Client: The target is the ClpX-type ZB domain-containing protein from Bacillota, and the starting binder is a nanobody. Both are numbered sequentially along the chains shown.
The target sequence is: MVCSCCGTKKGFLEIFYSVEGSREIKLCSDCQEVVEKLDRDVLGGEKELYDLHMIQLQKRAKNPSEAFLSWKTAHFPVE
The starting nanobody is: QVQLQESGGGLVQAGGSLRLSCAASGNSRSLYIMGWYRQAPGKEREFVAAIARTGVSDYADSVKGRFTISRDNAKNTVYLQMNSLKPEDTAVYYCASGGGDYWGQGTQVTVSS

Computed backbone of the complex, before any changes:
């Protein structure tokens, strides 16, 4: 399976995660962790942490799918 | 439409410094996070640094303490101050925005020993 964010291929025993609003996006645990941090930042109104975690997601997005990029833009709007 | 134009690359001796600039135009959403990637011959593109409009920034581990990213929001210009340069820093440096969706044409940085 291939992570929709970083593009890393994982073995068949690795757990992949779906995202809110799309079943075609599958994330490895490391990329999903950053997405969860972003979701918490939005709920908590944590602007500086949001910016930091968005940069960290960008840092992880080495070979993202087109579906992931579209989902990210719609799900995490920036100012 | 996002436009990005890099400048400031060149040849420098190891231990030296360079300052890269990237002049940008586009909507505020596409320019909210801007940054730099680099690509050396035969290697994959790698993240160098990024900075949000708020000033929050982060760096690749390989450049922390040596490189500083900054931006001038009024001019939509991002800068990369590169100090203590090493031959391993030799690459084409690309300005990027929109999470890597938009790229400049690149500027060559060559660090000689």
Structures and binding effects here are all computed, not measured: each effect is judged from how a structure prediction model scores the interface.

Client: Could you say whether T54H with D58N, both in CDR2, is a favourable change for binding the target?

Consultant: No, it is predicted to be strongly unfavourable, so the parent sequence stays as it is. In the parent, T54 hydrogen-bonds to the target's D51, and D58 lies against its L52. The mutant yields no pose the model trusts, so its new contacts can't be read. One plausible factor is that D58N removes a negative charge close to the target's positive K59, but the two changes can't be separated.

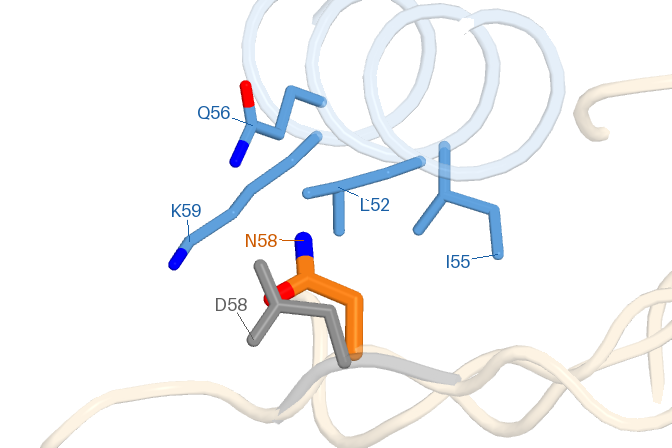
Binder change D58N laid onto the earlier pose, near target L52, I55, Q56 and K59 (old side chain gray, new one orange, target residues blue). Throughout, dashed lines are the polar contacts of just the one model drawn; the text follows the consensus of the predictions, so the two can differ.

Client: Say whether Y32T and I33L in CDR1, together with T54I in CDR2, raise binding.

Consultant: They don't; predicted binding falls sharply, and the parent sequence stands. Y32 and T54 both hydrogen-bond to the target's D51 in the parent, and I33 sits against its M54 and I55. The mutant's placement is too uncertain to interpret. Isoleucine can't make the side-chain hydrogen bond that T54 makes, which may contribute. I33L keeps an oily side chain, so polarity gives no reason to blame it.

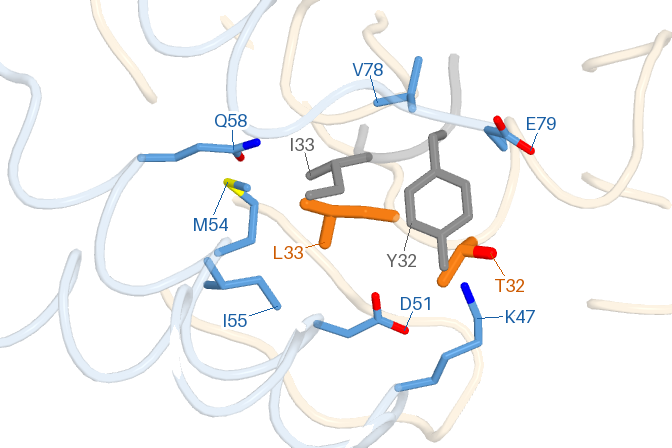
Binder changes I33L and Y32T, with target residues including D51, M54, I55 and V78.

Client: I need a binder at least as good as the parent sequence. Does G100P, a single change in CDR3, clear that bar?

Consultant: Yes, and it is predicted to surpass it, so P100 joins the parent sequence. G100 has no steady target contact, and P100 itself only grazes the target's Q58. The clearer gain is next door, where G99's backbone now hydrogen-bonds to the target's K72. R29 pays for it, losing a hydrogen bond to the backbone of T73 and its contact with P77. Proline is stiffer than glycine, which may help hold the loop in a useful shape.

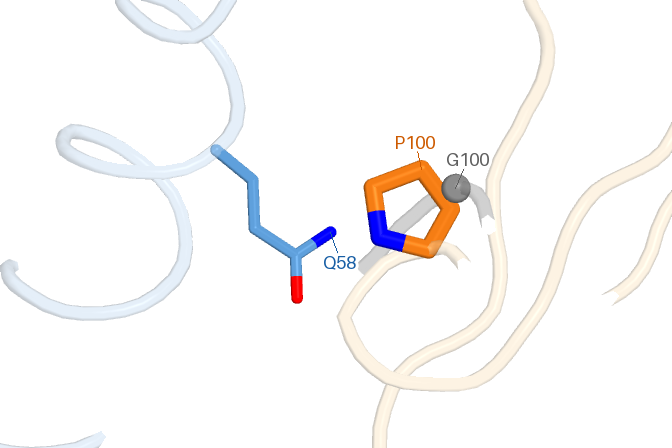
Binder change G100P in CDR3, beside target Q58.

Client: I'd be much obliged if you could tell me whether R53I and S57T in CDR2, plus a return to glycine with P100G in CDR3, improve affinity.

Consultant: No, predicted affinity drops a long way, and the parent sequence keeps P100. There, R53 has no steady target contact, S57 lightly touches the target's L52 and I55, and P100 touches Q58. The model finds no reliable pose for the mutant. Undoing the proline fits the loss, since G100P helps on its own, but the CDR2 changes may add to it.

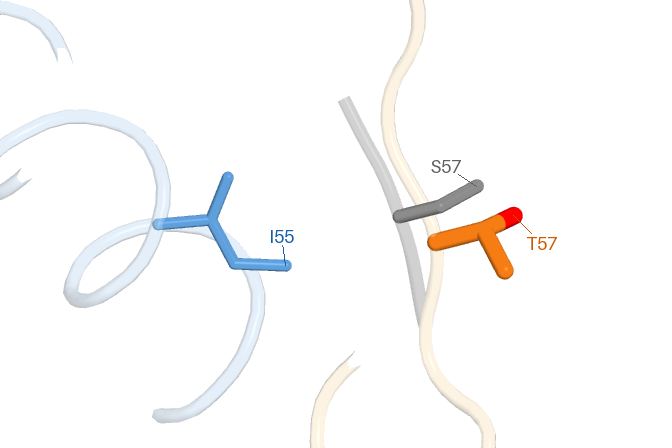
Binder change S57T in CDR2, near target I55.

Client: Quick question: do Y32T in CDR1 and A50L in CDR2 make the binder bind the target better?

Consultant: No, it is predicted to bind worse, though not drastically, so neither is kept. Y32 hydrogen-bonds to the target's D51 and lies against D51 and V78; T32 keeps only a light touch on V78. L50 holds A50's contact with I55 and adds Q58. Elsewhere, Y59's backbone bond to K59 disappears, and G99's backbone bond moves from K72 to Q58. Threonine is smaller than tyrosine and has no ring, which probably explains the thinner contact at 32, but A50L could share the blame.

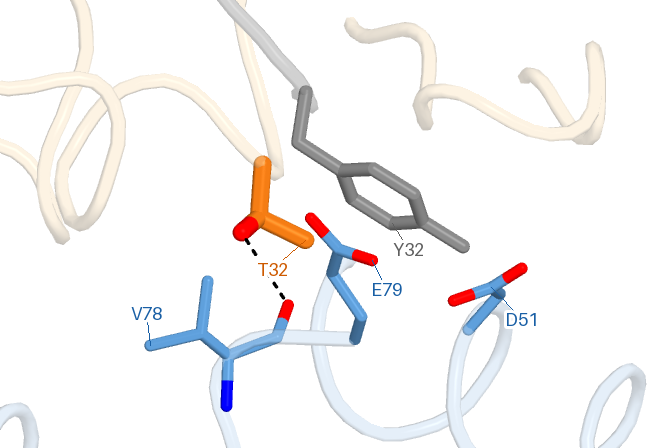
Binder change Y32T in CDR1, near target D51, V78 and E79.

Client: Are D58T and Y59I, neighbours in CDR2, favourable for binding?

Consultant: No, they are predicted to be highly unfavourable, and the parent sequence is unchanged. D58 lightly touches the target's L52, I55, Q56 and K59, while Y59 hydrogen-bonds to K59 through its backbone. The mutant has no dependable pose. As with D58N, losing the negative charge near K59 may hurt, though Y59I is a second suspect.

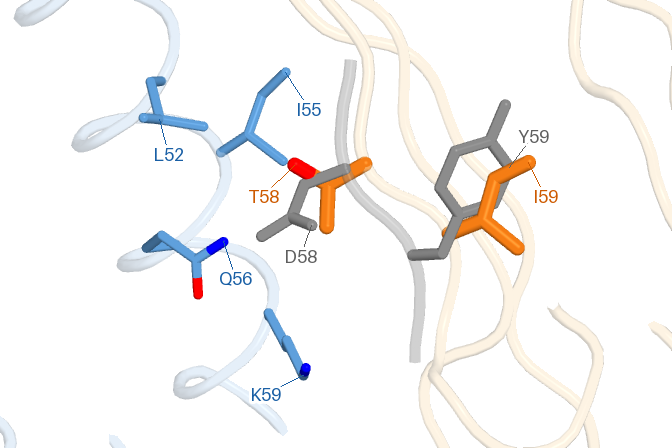
Binder changes D58T and Y59I, near target L52, I55, Q56 and K59.

Client: Do A50V and I51G, side by side in CDR2, raise binding?

Consultant: They don't; they lower it heavily in the prediction, and the parent sequence holds. V50 still rests on the target's I55, as A50 does, while G51 gives up I51's slight touch on that residue. T54 and V56 gain contacts with D51 and I55, and R29 gains T73. The backbone hydrogen bonds from Y59 to K59 and G99 to K72 are both lost, however. Those losses are the likeliest cost, though the contacts don't show which change triggers them.

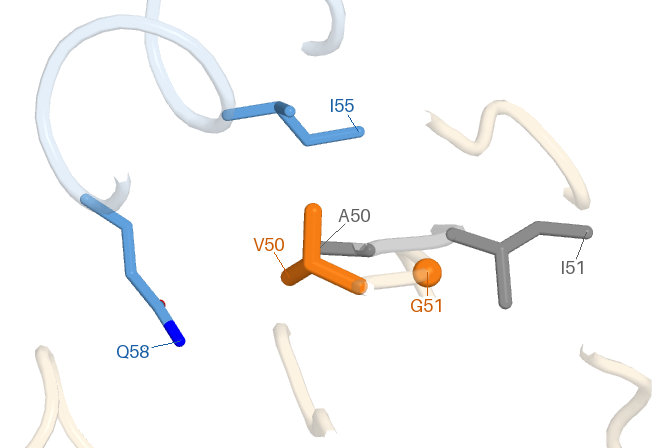
Binder changes A50V and I51G, near target I55 and Q58.

Client: Does the mutant with S28R in CDR1, Y59W in CDR2 and G98P in CDR3 at least match the parent sequence?

Consultant: No, it is predicted to fall short by a clear margin, and nothing carries forward. S28's faint contact with the target's E79 vanishes with R28. W59 only brushes K59, without Y59's backbone hydrogen bond, and G99 loses its backbone bond to K72. P98 does sit more firmly on Q58, and Y32 gains M54. The added surface contact probably doesn't repay the lost hydrogen bonds, but the changes can't be ranked individually.

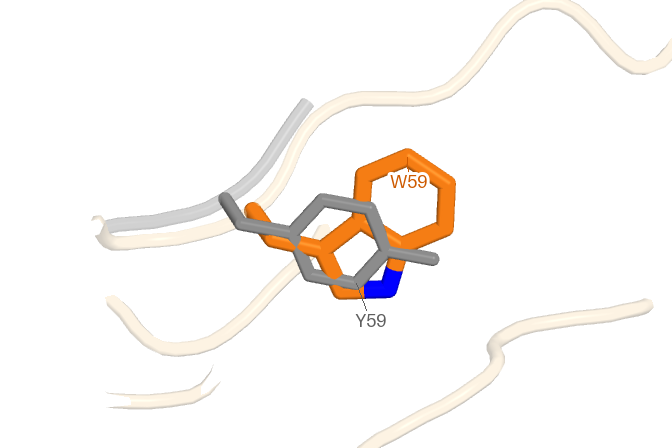
Binder change Y59W in CDR2, with no target residue close enough to be drawn.

Client: Would I33S in CDR1, V56S in CDR2 and G98Y in CDR3 improve affinity?

Consultant: No, predicted affinity drops severely, and the parent sequence stays. I33 rests on the target's M54 and I55, V56 on E48, D51 and L52, and G98 just reaches Q58. No trustworthy pose emerges for the mutant. Swapping two oily side chains for small, polar serines probably weakens the greasy part of the contact, while the effect of the much larger Y98 can't be isolated.

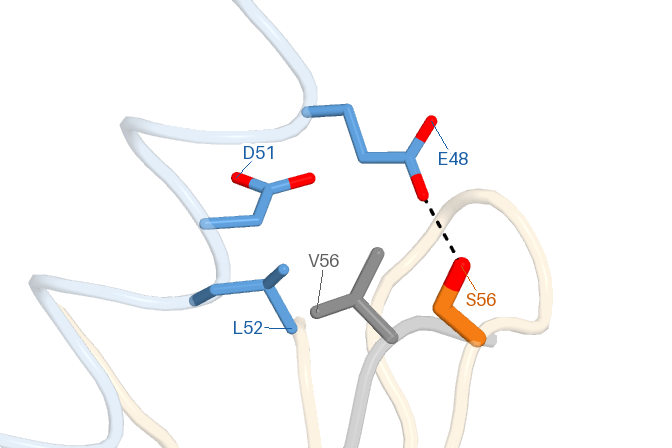
Binder change V56S in CDR2, near target E48, D51 and L52.

Client: Do S57T in CDR2 and P100I in CDR3 make the binder bind better?

Consultant: No, it is predicted to bind far worse, so P100 remains. T57 loses S57's slight contact with the target's L52 and I55. I100 leaves Q58 and settles against A61 and P64. Y59's backbone bond to K59 goes, and G99's switches from K72 to Q58. An oily side chain at 100 finds oily neighbours, but apparently at the expense of the hydrogen bonding around it; S57T may also contribute.

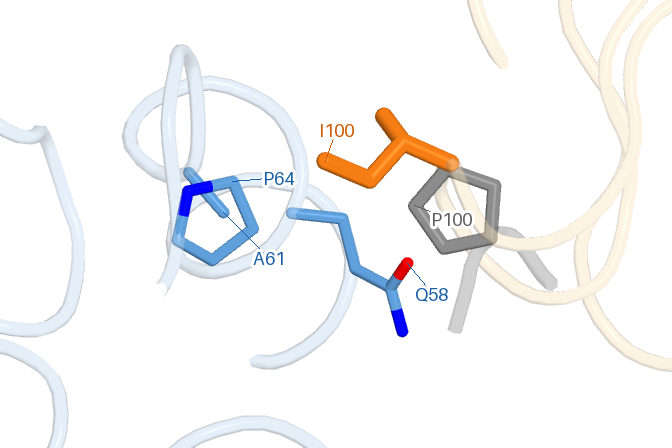
Binder change P100I in CDR3, near target Q58, A61 and P64.

Client: Is the CDR1 trio S28T, Y32I and I33R favourable?

Consultant: No, it is predicted to be very unfavourable, and the parent sequence stands. S28 barely meets the target's E79, Y32 hydrogen-bonds to D51 and also covers V78, and I33 lies on M54 and I55. The model commits to no pose for the mutant. Putting a charged arginine where I33 meets oily residues is a likely problem, and I32 can't replace tyrosine's side-chain hydrogen bond.

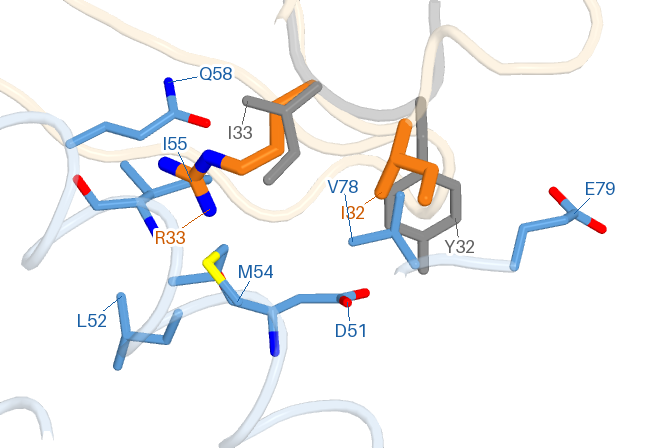
Binder changes Y32I and I33R laid onto the earlier pose, near target residues including D51, M54, I55 and V78.

Client: Does pairing Y32R in CDR1 with V56Y in CDR2 raise binding?

Consultant: It does, by prediction, and both changes enter the parent sequence. R32 keeps Y32's contacts with the target's D51 and V78, and adds a salt bridge to D51 and a hydrogen bond to the backbone of E79. Y56 gives up V56's contacts with E48 and D51, but stays on L52, reaches I55 and hydrogen-bonds to Q56. T54 loses its hydrogen bond to D51. Opposite charges at 32 and a larger aromatic side chain at 56 plausibly both help, but the pair is only tested together.

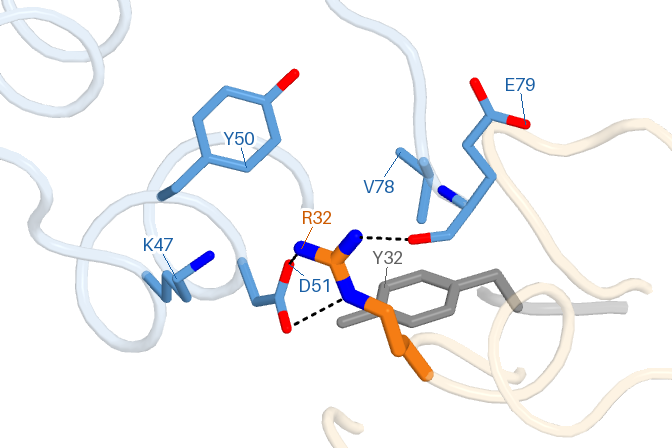
Binder change Y32R in CDR1, near target K47, Y50, D51, V78 and E79.

Client: Does the mutant with R32N in CDR1, T54A in CDR2 and G99N in CDR3 clear the new bar?

Consultant: Yes, it is predicted to surpass it, and all three changes carry forward. N32 drops the salt bridge and merely touches the target's D51. A54 keeps T54's contact with E48. N99 retains a backbone hydrogen bond to K72, loses the one to Q58, and gains contact with M54 and V78 plus a side-chain hydrogen bond to the backbone of F76. The new polar side chain at 99 probably outweighs the loss at 32, though the trio isn't separated.

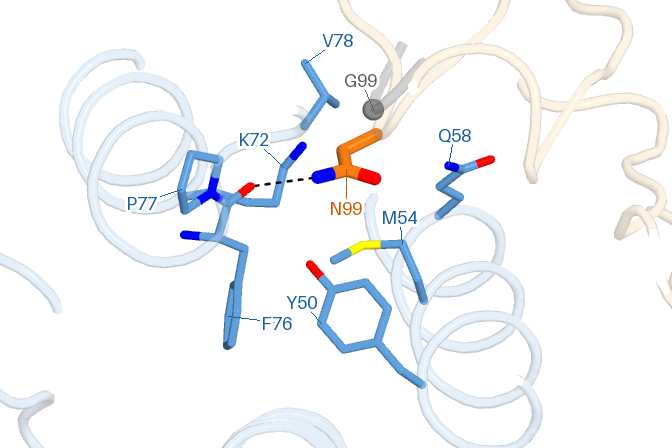
Binder change G99N in CDR3, near target residues including M54, K72, F76 and V78.

Client: Would A50F and D58Y, both in CDR2, improve affinity?

Consultant: No, predicted affinity falls steeply, and the parent sequence is kept. There, A50 sits on the target's I55, and D58 forms a salt bridge with K59. The mutant gives no pose worth reading. Tyrosine has no negative charge to pair with K59, a likely cost, while the far bulkier F50 may also be hard to fit.

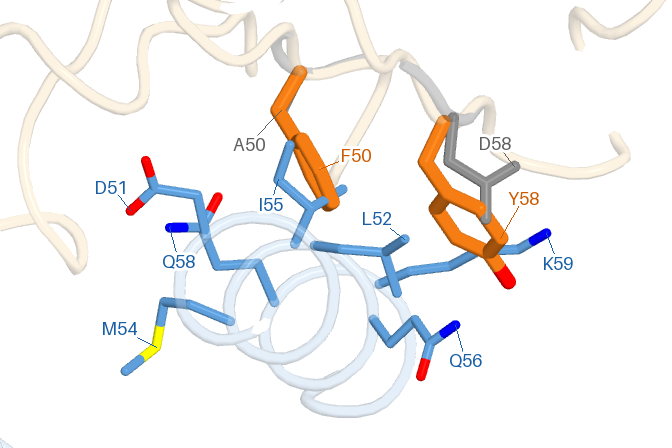
Binder changes A50F and D58Y laid onto the earlier pose, near target residues including I55, Q58 and K59.

Client: Do I51L and A52S in CDR2, with N99Y in CDR3, make the binder bind better?

Consultant: No, it is predicted to bind much worse, so N99 stays. L51 and S52 keep the same light contacts as before, with the target's I55 and with D51 and I55. Y99 touches more of the target, adding Y50, F76 and P77 to M54 and V78, and keeps the backbone bond to K72. It loses N99's side-chain hydrogen bond to F76's backbone, and Y56 shifts from I55 to E48. That lost bond may matter, but the contacts don't fully explain so large a drop.

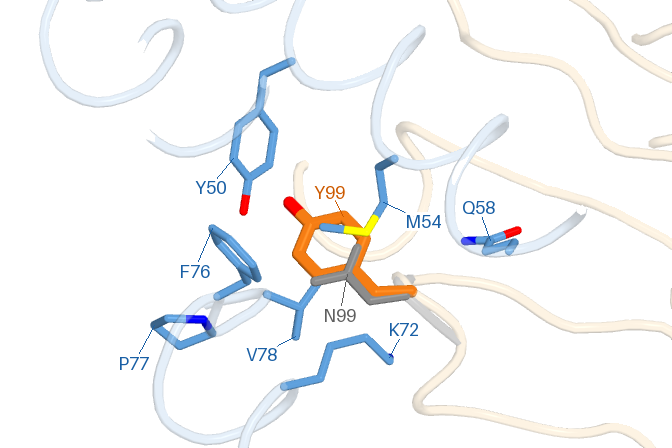
Binder change N99Y in CDR3, near target residues including Y50, M54, F76, P77 and V78.

Client: Are A54N and Y56A in CDR2, with G98N in CDR3, favourable?

Consultant: No, they are predicted to be deeply unfavourable, and the parent sequence is unchanged. A54 lies on the target's E48, Y56 covers L52 and I55, and G98's backbone hydrogen-bonds to Q58. The mutant's pose is unresolved. Y56A removes a large aromatic side chain from an oily patch, which probably hurts, but the other two changes may too.

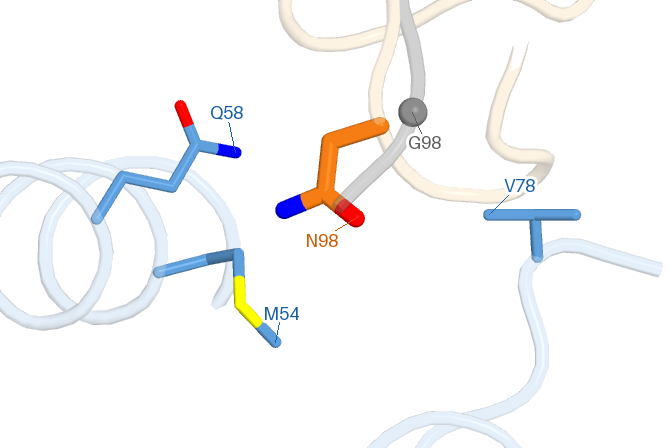
Binder change G98N laid onto the earlier pose, near target M54, Q58 and V78.

Client: Which design is best overall, then?

Consultant: The parent sequence as it now stands, carrying Y32N, T54A, V56Y, G99N and G100P. It is predicted to bind far better than the starting nanobody, with a confident modelled interface.
The best design is: QVQLQESGGGLVQAGGSLRLSCAASGNSRSLNIMGWYRQAPGKEREFVAAIARAGYSDYADSVKGRFTISRDNAKNTVYLQMNSLKPEDTAVYYCASGNPDYWGQGTQVTVSS

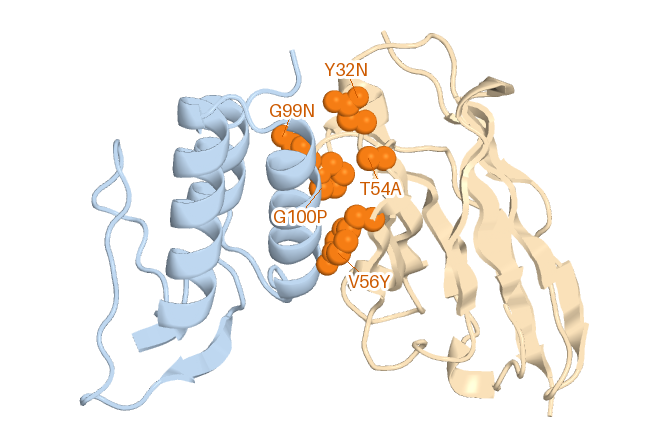
The whole final complex, with the target pale blue, the binder pale orange and the side chains that differ from the start shown as orange spheres.

Client: What does this target want from a binder?

Consultant: The predictions favor an oily centre ringed by well-placed polar contacts. I33 should stay oily against the target's D51, M54 and I55; serine and arginine there appear only in poor mutants. Position 56 favors a large aromatic side chain over L52 and I55, with serine and alanine faring badly in company. A50 is best left small, since valine, leucine and phenylalanine all sit in losing combinations.

D58 should keep its negative charge, which pairs with the target's K59 in the final design; every mutant that removes it does much worse, always alongside another change. Y59's backbone bond to K59 also looks worth protecting. In CDR3, keep G98, whose backbone bonds to Q58, and N99, which reaches K72 and F76. P100 has the firmest support, because G100P is tested alone.

Positions 32 and 54 are less settled. Arginine at 32 suits acidic D51, yet asparagine appears in the better design, and alanine at 54 is tolerated there. Avoid judging a change by contact area alone: Y99 touches more of the target and still scores far worse. One loose end is R29, which sits near the target's K47, a like charge that could be worth relieving.